# Designing a minibinder against a ChrR-like cupin domain protein

The target is a ChrR-like cupin domain-containing protein from Pseudomonadota.

Target sequence: MQALYTPPAASEARVLVFDMAQCAWQPTDDRGLWLKPVRHDNARGLFLGQVRFEAGTRSGLHQHQGVATSFVIDGGLTDYHGAIAIHETGINLKGSTHDAIAYRHTVLVSRLEAPVTYPHESEFSGVHAGSHHASVLNEKPDVPPEVNVPVDQMRHEDTLVRGVRRQLIFDYAGTGTDRRMVQLTMKPGVDFHFQAGDVTEFWVRGGLLSVNGEEAHGDCFIVCEPGARVHFRSPYGALLLGWAEGREASQGNLFGF

Starting binder sequence: MKLKNGSKKEFDKQLNKIIEFYRKYGKNYPLSRPVILLKVRDASRKFGVDFQELDDLFYDKVK

Predicted complex (target, then binder):
Amino acid sequence: MQALYTPPAASEARVLVFDMAQCAWQPTDDRGLWLKPVRHDNARGLFLGQVRFEAGTRSGLHQHQGVATSFVIDGGLTDYHGAIAIHETGINLKGSTHDAIAYRHTVLVSRLEAPVTYPHESEFSGVHAGSHHASVLNEKPDVPPEVNVPVDQMRHEDTLVRGVRRQLIFDYAGTGTDRRMVQLTMKPGVDFHFQAGDVTEFWVRGGLLSVNGEEAHGDCFIVCEPGARVHFRSPYGALLLGWAEGREASQGNLFGF
Amino acid sequence: MKLKNGSKKEFDKQLNKIIEFYRKYGKNYPLSRPVILLKVRDASRKFGVDFQELDDLFYDKVK
């Protein structure tokens, strides 16, 4: 798997825009599954990109070792929790274990912060049917390890930037992984700067955005390196999904840290 | 806010359960916000109440 983003050799922080229409789908070893990897960190098992399921394709049984999010651009997935419908995000916490099927052609924006494991590859006695669910998570055991989120219905909150509001999708508090996921709504006419604290990623769901003078239209990814200075302009408005690995270094408050 | 279904007593009981969930998990469970959204939506559908009105009422009560 070869991702579009390559970490820098130099210390100067970059802001990179990737137009997914100019990216080819890469086949996988799993027939009917295709990837457009934007960022992939093998040491962490981190993935950001797009996933395509041909109709009738299964993911196969797997267990998440960290937070995984999958926003359904088109089609849908079904697992033991039911359907992850078009324009919803399936969110899986660590220990969530499932097999998902696409009954129709399906396209996702996906981010995995950690690798998946395969229970059938574990030691014969070491794989317990119950070890993959909330009952084995070192978290609040009477809450679900996964949820399908109707993103557009999430509550809007003001940011410190006039004309920019966020919908906070998840807030994973924990040592070393101070992570958030948002949807950002930018009204026509927004023009502002911010500075990334740690890696900050966006996907333009719709509308038109200028990023440091480069166009980022619908179906573009944006990767901001730690400390990057970012200038967003949107004369006609934009709708973005965003993931932050840490706090903003500036007062934009896009992620609500 | 007007209920199309059920009684006010039943509605208050369900709303209080959502408030109790928020107070127990609201700050420290990564999925608390989407789970609360789904609980408010379920109550909105069950009692025939406008979702946005109920969501606003919920967050006003937990301030």

All structures and binding outcomes described here come from computation, and none has been measured.

## 1. L31M

What happens when L31, in the loop between the binder's first two helices, becomes a longer, unbranched methionine?

Result: L31M is predicted to bind worse than the starting design, which remains the incumbent (the best design so far).

L31 nestles among the target's I91, L93, E146 and V147. Methionine keeps these neighbours and also reaches the target's V143 and F170, but the rest of the loop pays a price. The binder's Y29 loses touch with target V143, and the binder's P30, while gaining target F170, gives up Y172 and a backbone hydrogen bond to D171. The longer side chain may be nudging the loop out of place.

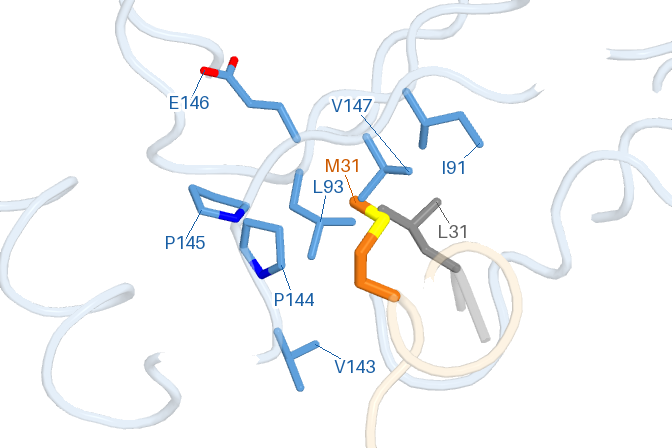
Close-up of L31M near the target's I91, L93, V143, E146 and V147, with the old side chain in gray, the new one in orange and target residues in blue. Each close-up shows one of several predicted models, with close polar atoms joined by dashes; the text counts only contacts that most of the models share.

## 2. Y29V

How does the same loop respond when its aromatic Y29 becomes a small, branched valine?

Result: The mutant scores far below the incumbent and is set aside.

Y29 rests against the target's V143 and hydrogen-bonds to the backbone of P144. Valine still meets V143 and picks up target K140, but it has no hydroxyl, and the bond to P144 disappears. The backbone bond between binder P30 and target D171 goes too. New contacts from binder L31 to target F170 and from binder L38 to target V147 do not compensate. Tyrosine probably anchors the loop by combining a broad ring with a polar tip.

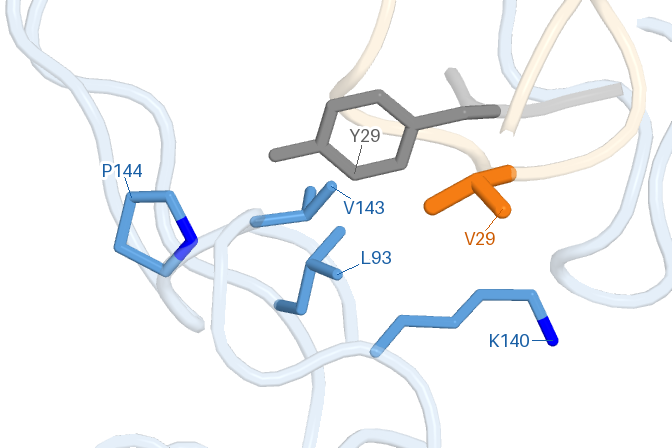
Close-up of Y29V with the target's L93, K140, V143 and P144.

## 3. Y29L

What about leucine, a larger aliphatic residue than valine, at the binder's position 29?

Result: Y29L is predicted to destabilize the complex greatly, so Y29 stays.

The mutant cannot be placed on the target with confidence, leaving no new contacts to read. Like valine, leucine is hydrophobic but has neither a ring nor a hydroxyl to offer the target's V143 and P144. The two results suggest that hydrophobicity alone is insufficient here, though they do not separate the value of the ring from that of the hydrogen bond.

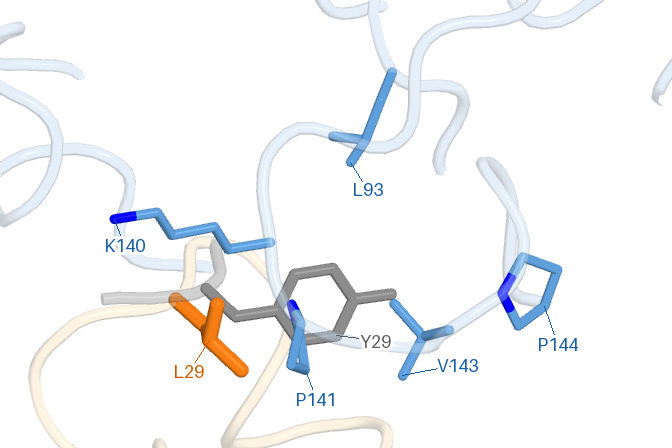
Close-up of Y29L with the target's L93, K140, V143 and P144.

## 4. L31F

How does an aromatic ring fare in place of the binder's loop residue L31?

Result: Binding is predicted to be much worse with L31F, and the incumbent stands.

Phenylalanine retains leucine's contacts with the target's I91, L93, E146 and V147 and adds P145 and F170. As with methionine, the neighbouring binder residue P30 gains target F170 while losing Y172 and the backbone bond to D171. A likely reading is that this hollow has limited room and a rigid ring disturbs the loop more than a flexible chain does. Touching more of the target need not mean fitting it better.

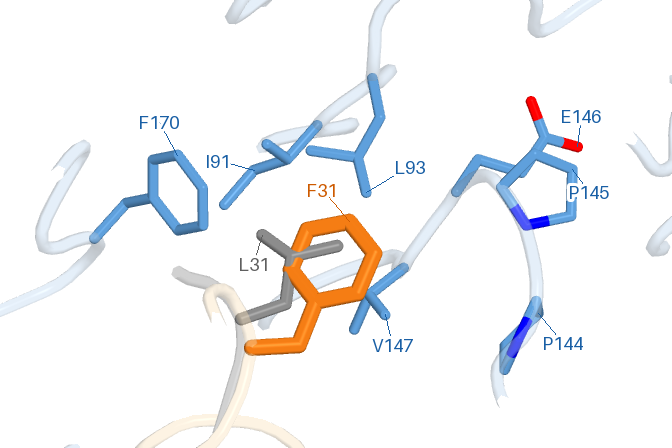
Close-up of L31F with the target's I91, L93, P145, E146, V147 and F170.

## 5. L31I

What if the binder's L31 keeps its volume and changes only its branching, to isoleucine?

Result: L31I scores about level with the incumbent and is not carried forward.

Isoleucine meets the same target residues as leucine: I91, L93, E146 and V147. Nothing is lost elsewhere, and new contacts from binder Y29 to target L93 and from binder V35 to target V147 bring no clear benefit. Taken with methionine and phenylalanine, this suggests that the site suits a compact, branched aliphatic side chain, with either branching pattern acceptable.

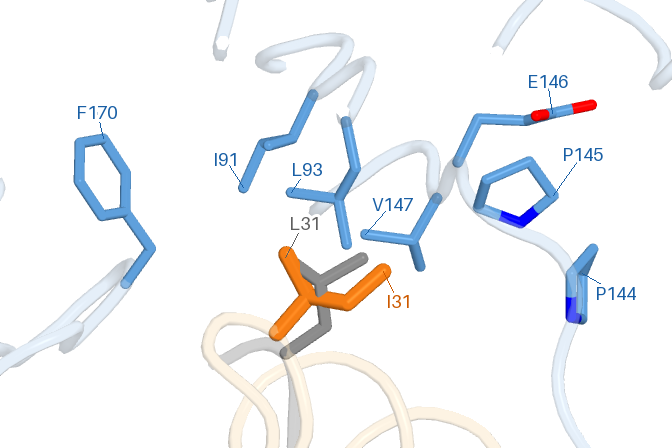
Close-up of L31I with the target's I91, L93, E146, V147 and F170.

## 6. P30W

What follows when P30, in the binder's loop, is exchanged for tryptophan?

Result: This substitution is predicted to destabilize the complex severely and is dropped.

In the incumbent, P30 lies against the target's L93 and Y172, and its backbone hydrogen-bonds to that of D171. The mutant yields no reliable bound arrangement, so any explanation rests on general chemistry. Proline restricts the backbone and takes up little room. Tryptophan removes that restraint and adds a bulky double ring, and either change could unsettle the loop.

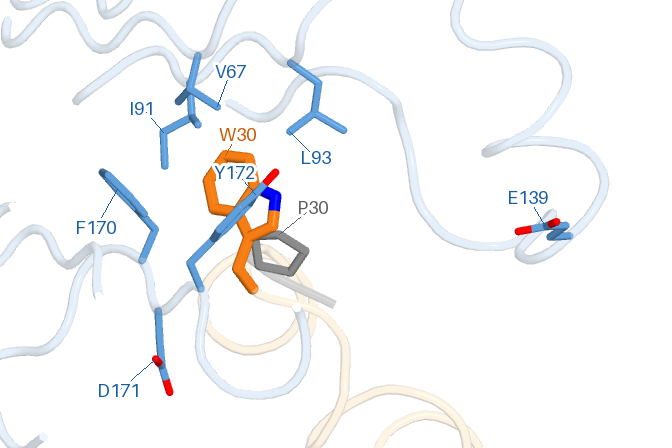
Close-up of P30W with the target's I91, L93, F170, D171 and Y172.

## 7. Y25V

What is the effect of valine in place of Y25, toward the end of the binder's first helix?

Result: Y25V scores below the incumbent, which keeps its tyrosine.

Y25 leans on the target's D142 and V143 and hydrogen-bonds to D142. Valine keeps none of this and touches target P141 instead. Although binder L31 gains target P145 and F170, binder P30 loses Y172 and its bond to D171. The binder's R33 leaves target L168 and comes close to target R155, another positive charge. These scattered changes suggest that the tyrosine helps set how the whole binder sits.

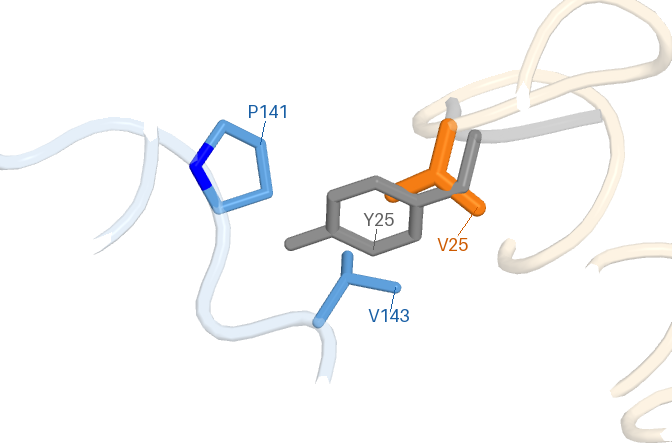
Close-up of Y25V with the target's P141 and V143, the old binder laid onto the new pose.

## 8. F21D

How does the design respond when F21, a turn earlier in the binder's first helix, becomes aspartate?

Result: The mutant is predicted to bind far worse, and F21 is retained.

F21 joins the binder's Y25 and Y29 around the target's V143. With aspartate, the prediction settles on no trustworthy complex. A short, charged side chain is a poor partner for valine, and the target's nearby D142 might repel it. Aspartate is also unfavourable in the middle of a helix, so the binder's own fold may suffer.

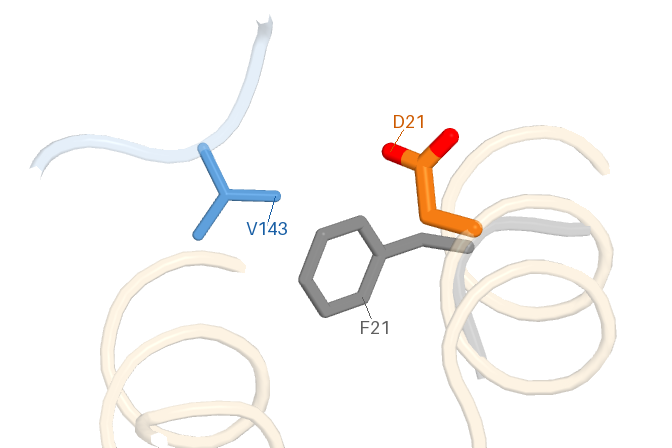
Close-up of F21D with the target's V143.

## 9. L37F

What happens when L37, on the binder's second helix, becomes phenylalanine?

Result: L37F is predicted to stabilize the complex and becomes the new incumbent.

Leucine contacts the target's P150, Q153 and M154. Phenylalanine holds on to these and extends to V149, while the adjacent binder residue L38 loses its contact with target P150. Aromatic rings sit well against proline and methionine, and this patch seems to have room for one. The same leucine-to-phenylalanine exchange scores far lower at position 31, so its value depends on the surroundings.

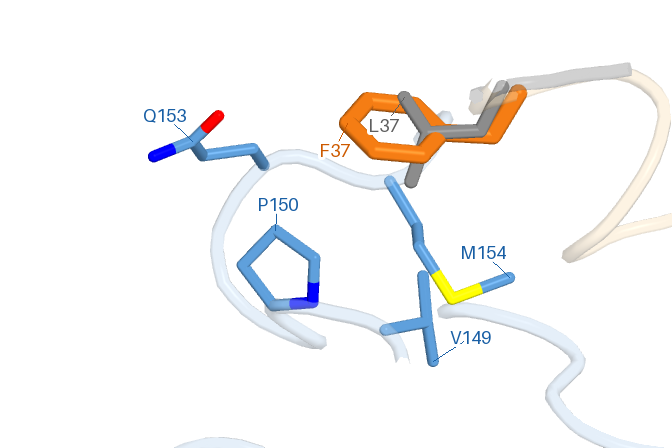
Close-up of L37F with the target's V149, P150, Q153 and M154.

## 10. Y22K

With F37 in place, what does lysine do at Y22 in the binder's first helix?

Result: The mutant scores above the incumbent and replaces it, so L37F+Y22K is carried forward.

Neither tyrosine nor lysine makes a lasting contact with the target here, and the changes all occur elsewhere. The binder's L31 gains target F170, its L38 gains target V149, and its R41 forms a hydrogen bond to target Q153. Meanwhile binder P34 loses target V149, binder R33 loses a salt bridge to target E157 that is present in the L37F design, and the backbone bond from binder P30 to target D171 disappears.

That backbone bond is therefore dispensable, even though several lower-scoring mutants also lack it. Lysine may subtly change how the helices settle, or its charge may suit this acidic region of the target, but the contacts do not establish a cause.

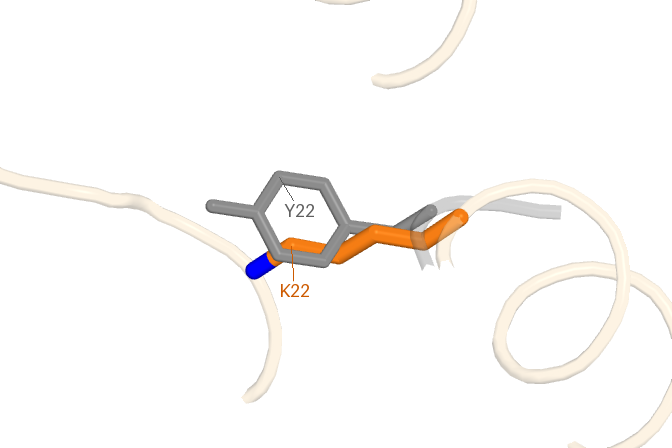
Close-up of Y22K, with no target residue close enough to be drawn.

## 11. P30Y

How does tyrosine fare at the binder's loop residue P30 in this incumbent?

Result: A large destabilization of the complex is predicted for P30Y, so the proline stays.

Tyrosine preserves proline's contacts with the target's L93 and Y172 and adds T175, while binder Y25 picks up target K140. With nothing lost, the contacts do not explain the drop. Both aromatic replacements at position 30 score far lower, which points to proline's small size or its restraint on the backbone as the useful feature.

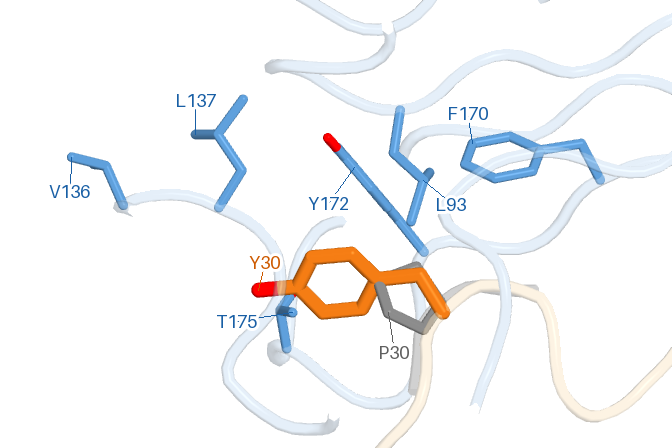
Close-up of P30Y with the target's L93, F170, Y172 and T175.

## 12. F37L

Now that the binder carries K22, what happens if F37 on its second helix returns to leucine?

Result: F37L is predicted to bind worse than the incumbent, and phenylalanine is kept.

F37 spans the target's P150, Q153 and M154, whereas leucine now reaches only M154. Other contacts along the helix also fall away: binder P34 with target I91, binder V35 with target V147, and binder L38 with target V149. Phenylalanine thus scores above leucine with either Y22 or K22, probably because the ring helps seat this helix against the target.

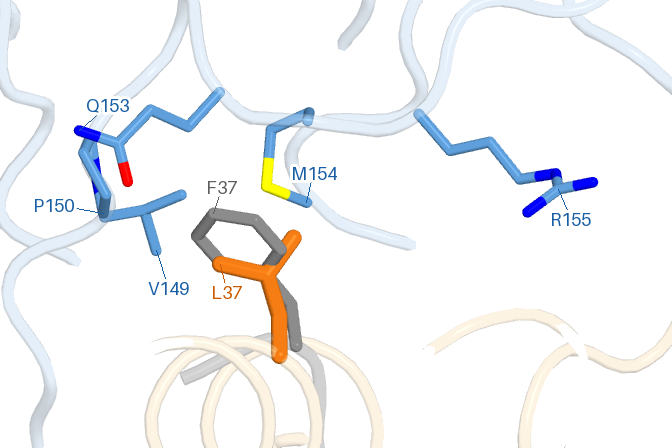
Close-up of F37L with the target's V149, P150, Q153 and M154.

## 13. Q14R

What comes of placing arginine at Q14 in the binder's first helix?

Result: Predicted binding is essentially unchanged, and Q14R is not adopted.

Neither side chain engages the target consistently, and no contacts change elsewhere. Both are long, polar and comfortable in a helix, which may explain the tolerance. Adding positive charge to the binder is evidently no guarantee of a predicted gain.

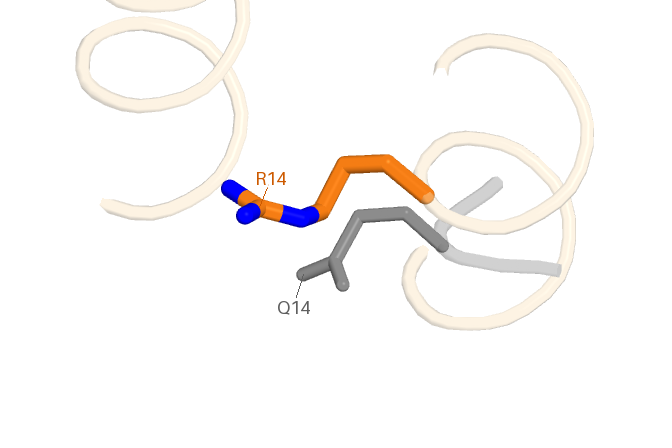
Close-up of Q14R, with no target residue near enough to be shown.

## 14. K9E

What does a charge reversal do at K9, early in the binder's first helix?

Result: K9E scores below the incumbent, so the lysine remains.

Position 9 has no stable contact with the target before or after. Binder R33 regains its salt bridge to target E157, but binder Y59 loses both its hydrogen bond and its close contact with E157, and binder V62 leaves target L168. The binder's tail therefore appears less well attached. Altered electrostatics could be responsible, though the link to position 9 is unclear.

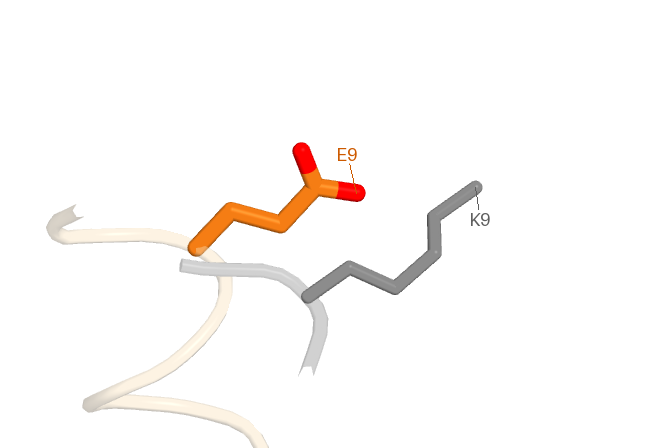
Close-up of K9E, with no target residue within drawing range.

## 15. L38M

How does methionine compare with L38 on the binder's second helix?

Result: The mutant is predicted to bind much worse, leaving the incumbent in place.

L38 sits against the target's V149, and methionine touches both V149 and P150. Farther away, the tail loosens as it does with K9E: binder Y59 loses its hydrogen bond and contact with target E157, and binder V62 loses target L168. The longer chain may shift the helix at the tail's expense, although these losses alone do not explain why the drop is larger than for K9E.

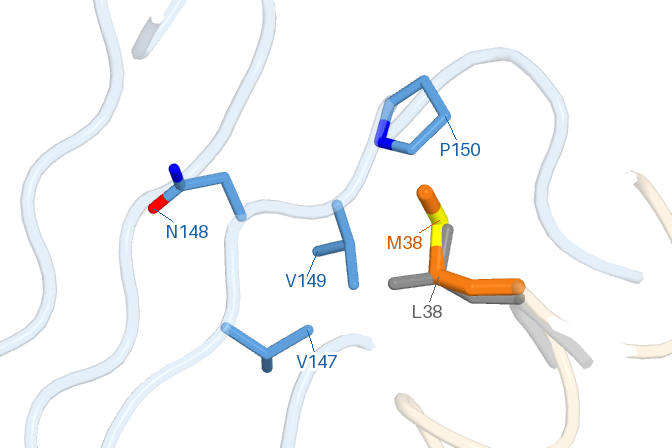
Close-up of L38M with the target's V147, N148, V149 and P150.

## What this target wants from a binder

The best design overall is L37F+Y22K. It is predicted to bind far better than the starting design, and its interface is modelled with confidence.

Final binder sequence: MKLKNGSKKEFDKQLNKIIEFKRKYGKNYPLSRPVIFLKVRDASRKFGVDFQELDDLFYDKVK

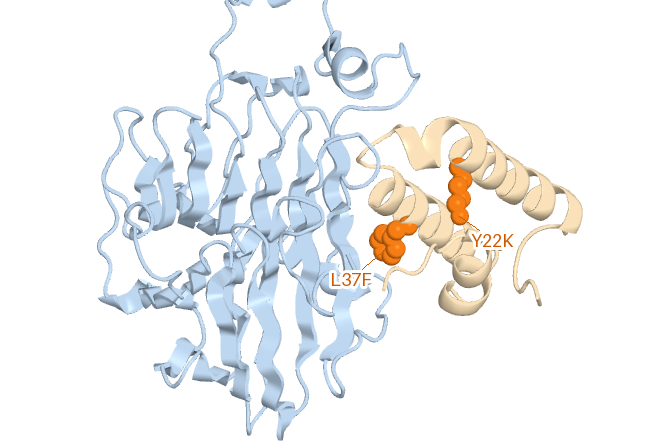
The whole final complex, with the target in pale blue, the binder in pale orange and the side chains that differ from the start as orange spheres.

The predictions favor aromatic side chains at binder positions 21, 25 and 29, gathered around the target's V143, with Y29 also hydrogen-bonding to the backbone of P144. They favor proline at 30, against target L93 and Y172, and leucine or isoleucine at 31, among target I91, L93, E146 and V147.

On the binder's second helix, they favor phenylalanine at 37, over target P150, Q153 and M154, and leucine at 38, beside target V149. Away from the interface, lysine is preferred to tyrosine at 22 and to glutamate at 9, for reasons that remain uncertain.

Other binder residues contribute to the modelled interface but are untested by substitution. P34 and V35 rest on target V147, R33 pairs with target D171, R41 and R45 hydrogen-bond to target Q153, and D55 and D56 pair with target R155. In the tail, Y59, V62 and K63 lie along the target's E157, R166, L168, R180 and G256.

The predictions argue against aspartate at binder position 21, valine at 25, valine or leucine at 29, large aromatics at 30 and 31, and methionine at 31 or 38. Of the larger side chains tried at the interface, they reward only the ring at 37, so extra reach is worth judging by what it does to the rest of the binder's fit.